The target is a MarR family winged helix-turn-helix transcriptional regulator from Nocardiaceae.

Target sequence: MRAWRGFIDGSQRLMGVLNRELQSAHDMSLAEYRILVMLSESPDGSVRMSDLADGVLSSRSRLTHQIRRMESEGMVERSQCVEDGRGVLAVLTNEGRRRLAEAAPTHLSGVRKYLIDLLSNQEMKAVADVFDKVDAAIGDRAIG

Starting nanobody, numbered sequentially rather than by an antibody scheme: EVQLVESGGGLVQAGGSLRLSCVASGIDIRESSFAWYRQPPGNERDWVATIFEDLRILADSVKGRFTVSRDNAKNTLYLQMNSLEPEDTATYYCWDLPNSIWGQGTLVTVSS

Folding the sequences together gives this model.
Amino acid sequence: MRAWRGFIDGSQRLMGVLNRELQSAHDMSLAEYRILVMLSESPDGSVRMSDLADGVLSSRSRLTHQIRRMESEGMVERSQCVEDGRGVLAVLTNEGRRRLAEAAPTHLSGVRKYLIDLLSNQEMKAVADVFDKVDAAIGDRAIG
Amino acid sequence: EVQLVESGGGLVQAGGSLRLSCVASGIDIRESSFAWYRQPPGNERDWVATIFEDLRILADSVKGRFTVSRDNAKNTLYLQMNSLEPEDTATYYCWDLPNSIWGQGTLVTVSS
């Protein structure tokens, strides 16, 4: 199954190089970068921890450890979700926004260099179509 | 060699507007990432905004009041500052992120 092995091995190598470039240039993991992006895309810069864990495909315990580290660096804060009283929000700080802005050119350039610029328009559309199908088949079911 | 020259600073009343320019030479602004920083009197430089390709990210303190843009034909970056407040008083710098090159700055004073 060449397509499946190519996807598994290729995606892991791609994520590895993107992670290494962020670490080297900005002392930031790809996981941290993705957390910052998700927070920045929220209207008020906050996301429930449960939604954030789902979005970055991580366990809640792993995410909590990661958020604690990011808090110590001043990039995020946690607060109680007042509306339902049960959840914890992760909130993007101005320093987190600055760090994201500093790192984004590196990440976006890497994505173009190692993936996007290698693809024809047809291949790019095919990638989008493939993952639309995968996402639809999985839906909101638990991943692990 | 890369050089960045800021201009457009001056004295402005609170609530007013000002547009800063940063003229780049020795580099094509389409091929790099740039930031605006400001240094209030007696304080450290604070990040204001970043521009890279279509990406525009602004600090929380200026979001909604400031915008960043560029004119590729003039090789110039802009910081449009609206609804200025006395707290915006600072020397404003543009910065070429990959090459770590700063301009000399332009002073903005916002009076109450």

All structures and mutation effects described here come from computational prediction, not measurement.

With S33Y in CDR1, binding is predicted to drop. The starting nanobody's serine rests against target P105, whereas the tyrosine candidate has no reliable bound arrangement. A large ring may not fit where a small side chain lies so close to the helix. The starting design remains the reference.

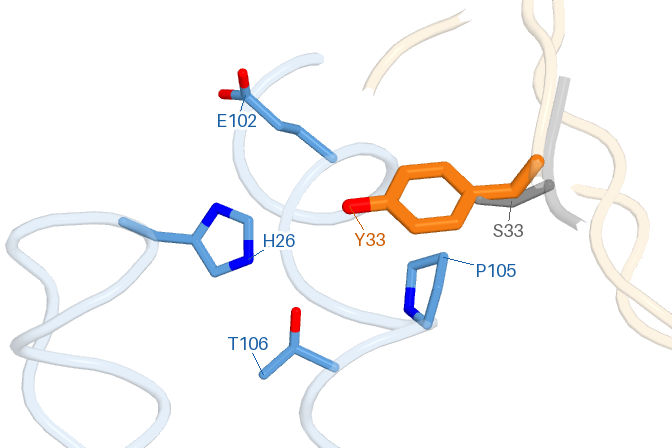
S33Y near target H26, E102, P105 and T106, with the old side chain gray, the new one orange and target residues blue. Here and below, any dashes link polar atoms that lie close in one sampled model; a bond that most other predictions lack is treated as absent in the text.

The L55K candidate is predicted to bind less tightly than the reference. This CDR2 leucine only grazes target A104 and L108, yet with lysine the complex can no longer be modelled with confidence. Such light contacts explain little, although a charge beside two nonpolar residues may be unfavorable.

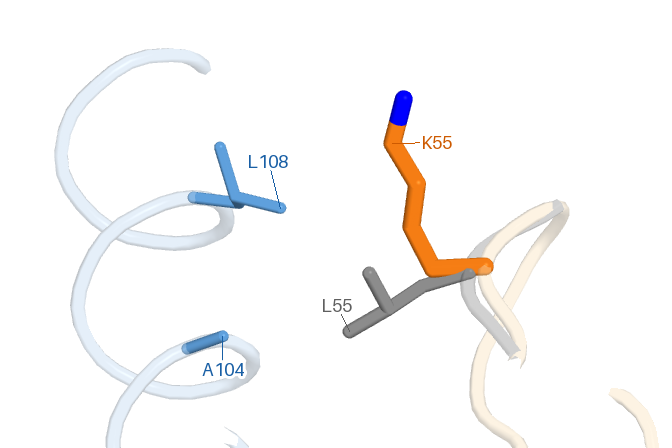
L55K with target A104 and L108.

If F52G is introduced in CDR2, the prediction is impaired binding. The phenylalanine lies against target P105, and aromatic faces pair well with proline rings. Glycine removes that surface and adds backbone flexibility, and no dependable binding geometry emerges.

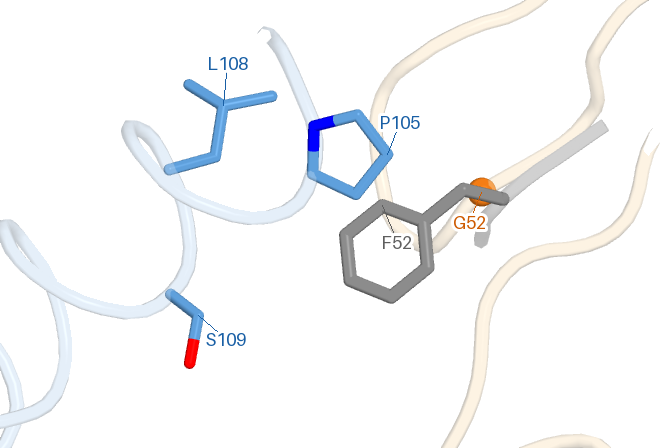
F52G with target P105, L108 and S109.

Given F52S, predicted binding falls, and the nanobody's placement is again uncertain. Serine is less flexible than glycine but also leaves little to cover target P105. The two results together point to the missing ring as the likely cause.

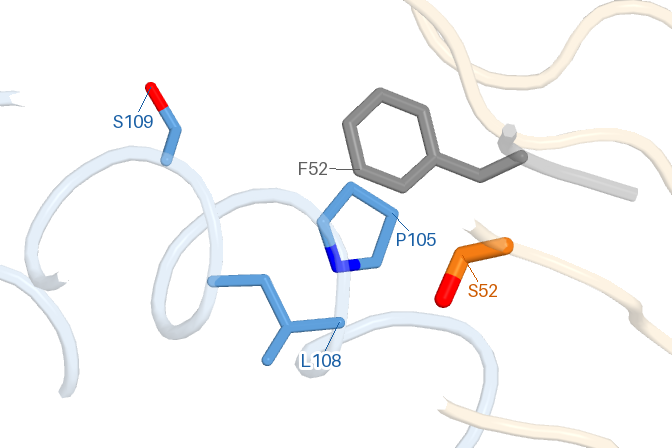
F52S with target P105, L108 and S109.

The T50L+A59L candidate is expected to hold the target less tightly than the reference. In CDR2, T50 sits against target A101 and A59 brushes target N94. With both enlarged to leucine, no convincing complex forms in the model. Crowding is plausible, but neither mutation can be blamed individually.

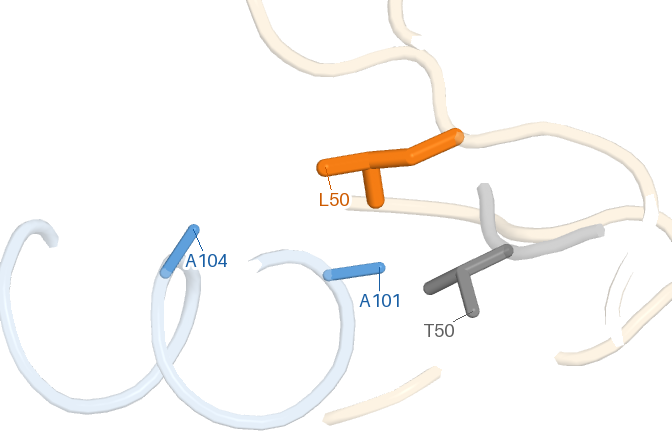
T50L with target A101 and A104.

Introducing F52D+L97F impairs predicted binding and leaves the docking unresolved. The candidate trades the ring on target P105 for a charge, and enlarges the binder's CDR3 residue L97, which only skims target E102. The earlier losses at position 52 suggest that F52D could suffice, so little is learned about L97F.

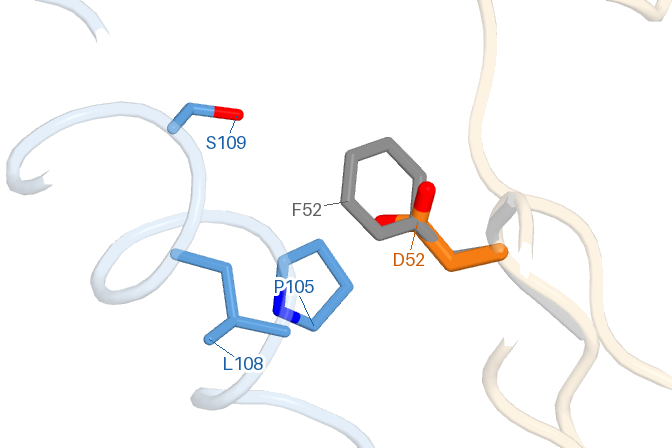
F52D with target P105, L108 and S109, the variant superimposed on the earlier design's pose.

Computed binding declines with I57T. The CDR2 isoleucine packs against target R97 and A101, while the threonine candidate finds no trustworthy position on the target. Threonine keeps the branched shape but is shorter and more polar, suggesting that this site needs hydrophobic bulk.

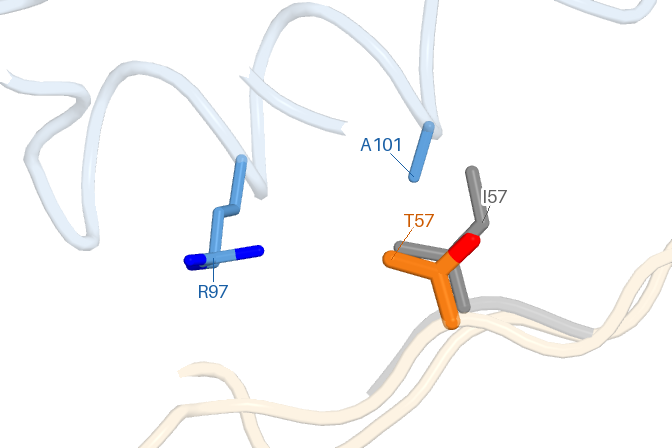
I57T with target R97 and A101.

The A59N candidate is predicted to bind more tightly than the reference. Where alanine scarcely reached target N94, asparagine packs against it and forms a hydrogen bond. Amides can both donate and accept such bonds, making them natural partners. The new interaction apparently outweighs a lost contact between framework W47 and target A101. This candidate becomes the reference.

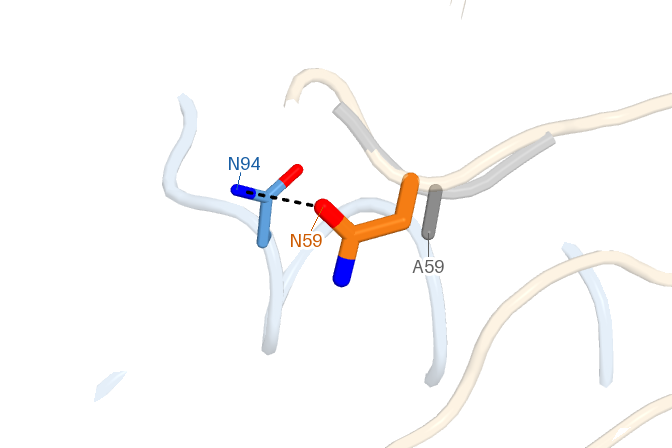
A59N with target N94.

If T50V is added, the prediction is severe impairment. The reference threonine contacts target A101, but the valine candidate cannot be placed with confidence. The two side chains are nearly the same size, so the hydroxyl may matter, perhaps within the nanobody itself. The target contacts alone do not explain the loss.

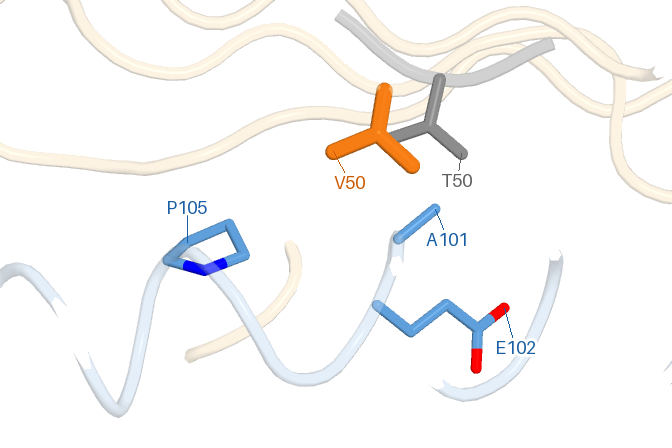
T50V with target A101, E102 and P105.

Given F52L+I57L, predicted binding drops sharply. In the reference, F52 covers target P105, and I57 now touches target R97, L100 and A101. The double leucine candidate has no reliable bound arrangement. Hydrophobicity alone seems insufficient at one or both positions, though their effects cannot be separated.

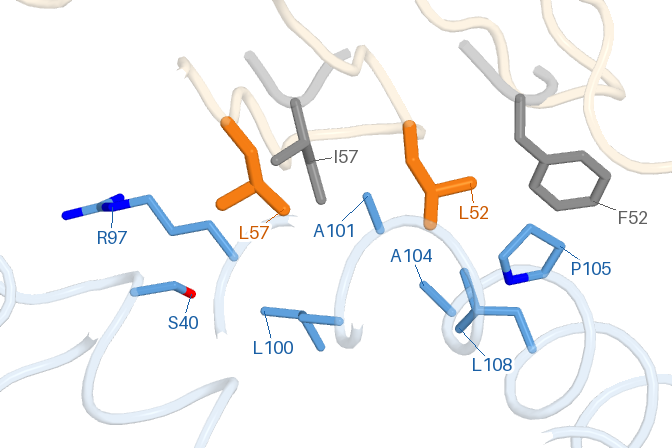
F52L+I57L with target S40, R97, L100, A101, A104, P105 and L108.

The L97Q candidate is expected to bind more tightly than the reference. The binder's leucine, by now packed against target E102, has no side-chain group capable of hydrogen bonding. Glutamine preserves the packing and adds a hydrogen bond to the E102 backbone, which probably accounts for the gain. The reference now carries A59N+L97Q.

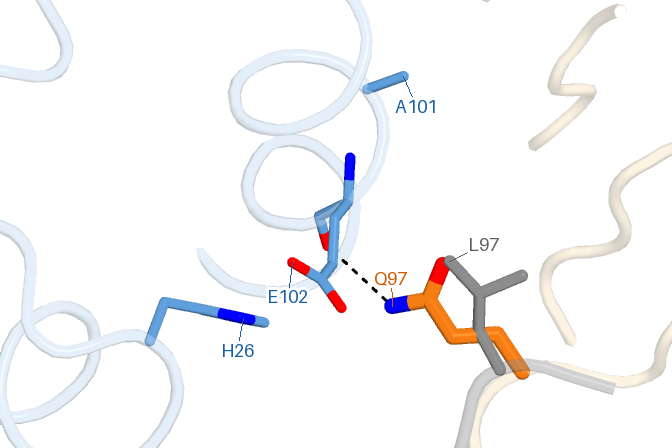
L97Q with target H26, A101 and E102.

Introducing I57N greatly impairs predicted binding. The isoleucine in this reference rests on target L100 and A101, and with asparagine the docking becomes uncertain. As with threonine, a smaller, polar side chain seems poorly matched to this nonpolar patch.

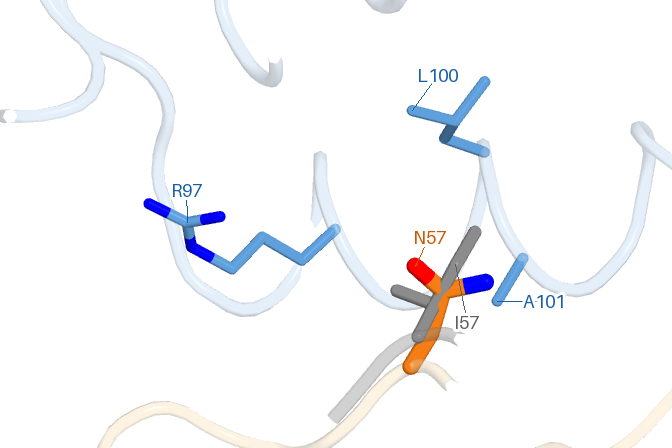
I57N with target R97, L100 and A101.

With Q97Y, modelled binding weakens. Tyrosine still lies against target E102, but the hydrogen bond to its backbone disappears. Like leucine before it, tyrosine suggests that packing alone is worth less here than packing with a well-placed polar group.

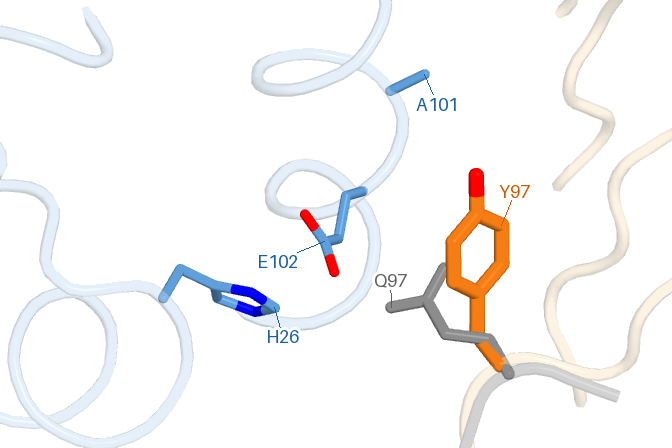
Q97Y with target H26, A101 and E102.

The Q97D candidate is predicted to bind far less tightly than the reference. Aspartate loses both the packing and the backbone hydrogen bond, and puts a negative charge near target E102. Repulsion between the carboxylates probably explains why it fares worse than tyrosine.

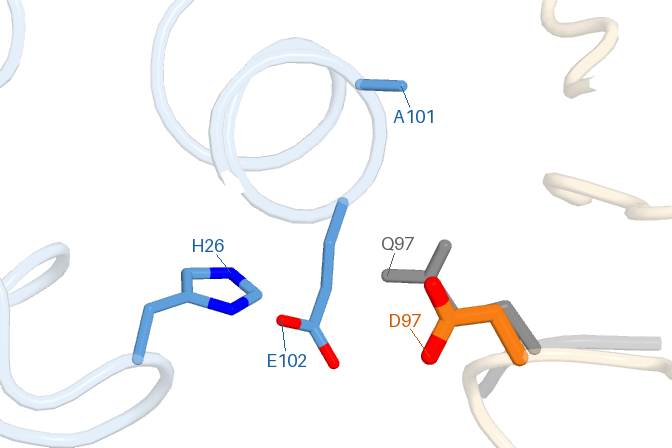
Q97D with target H26, A101 and E102.

If E53D is introduced in CDR2, predicted binding is essentially unchanged. The glutamate forms a salt bridge with target R112, whereas the shorter aspartate makes no lasting target contact. The bridge therefore appears to contribute little, as is common for ion pairs exposed to water. The reference keeps E53.

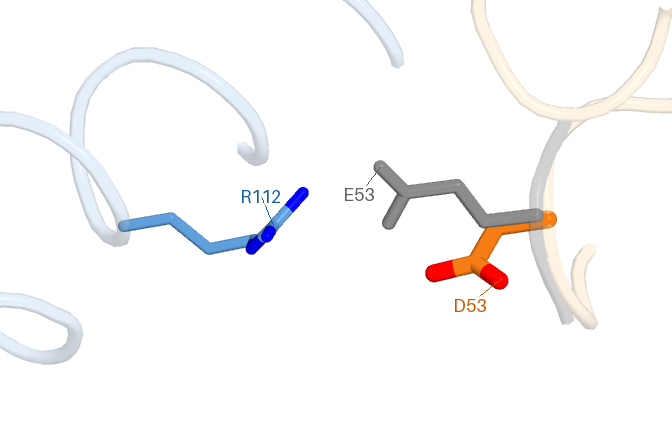
E53D with target R112.

Given E53W+I57F, predicted binding rises. Tryptophan gives up the salt bridge and instead packs against target L108 and R112, where its broad ring suits both leucine and the long arginine side chain. Phenylalanine retains isoleucine's contacts with target L100 and A101 and also reaches A104. Wider coverage of the helix plausibly explains the gain, but neither mutation is tested alone. Both enter the reference.

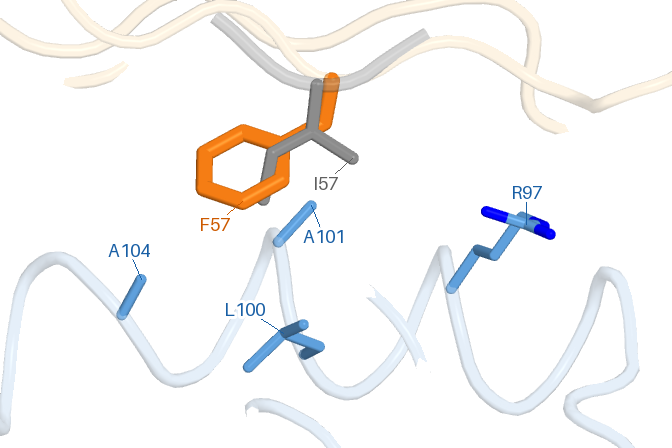
I57F with target R97, L100, A101 and A104.

The best design overall carries E53W+I57F+A59N+L97Q. It has a confidently modelled interface and is predicted to bind far better than the starting nanobody.

Final sequence: EVQLVESGGGLVQAGGSLRLSCVASGIDIRESSFAWYRQPPGNERDWVATIFWDLRFLNDSVKGRFTVSRDNAKNTLYLQMNSLEPEDTATYYCWDQPNSIWGQGTLVTVSS

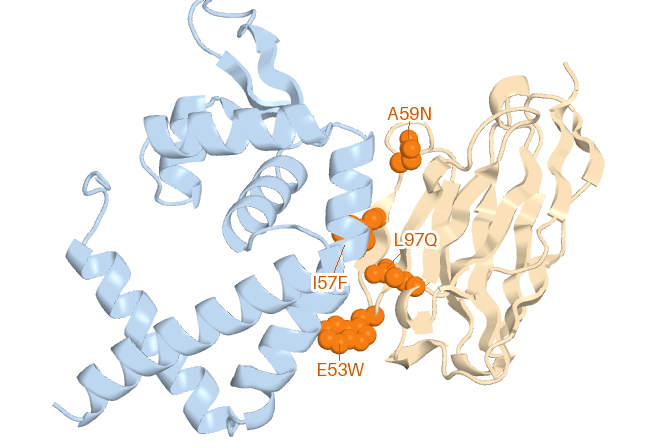
The final complex, with the target pale blue, the binder pale orange and side chains that differ from the start shown as orange spheres.

The predictions favor a binder that covers the target's helical surface from N94 to R112, largely through CDR2. Aromatic residues supply much of the packing: binder F52 on target P105, framework W47 on target R97, R98 and A101, and the jointly introduced F57 and W53 along target L100, A101, A104, L108 and R112. Binder W47 is never varied, so its importance is inferred only from its contacts. Among these rings, the small binder residues S33 and T50 are best retained against target P105 and A101.

Neutral amides are favored where hydrogen bonds are available. Binder N59 bonds to target N94, which also has a backbone-mediated hydrogen bond with binder D60, and binder Q97 bonds to the backbone of target E102. The salt bridge to target R112 appears dispensable.

On the binder, the predictions argue against removing the ring at 52, placing small polar residues at 57, or using tyrosine at 33, valine at 50 or lysine at 55. At position 97, they disfavor giving up the glutamine's hydrogen bond, especially for a negative charge beside target E102.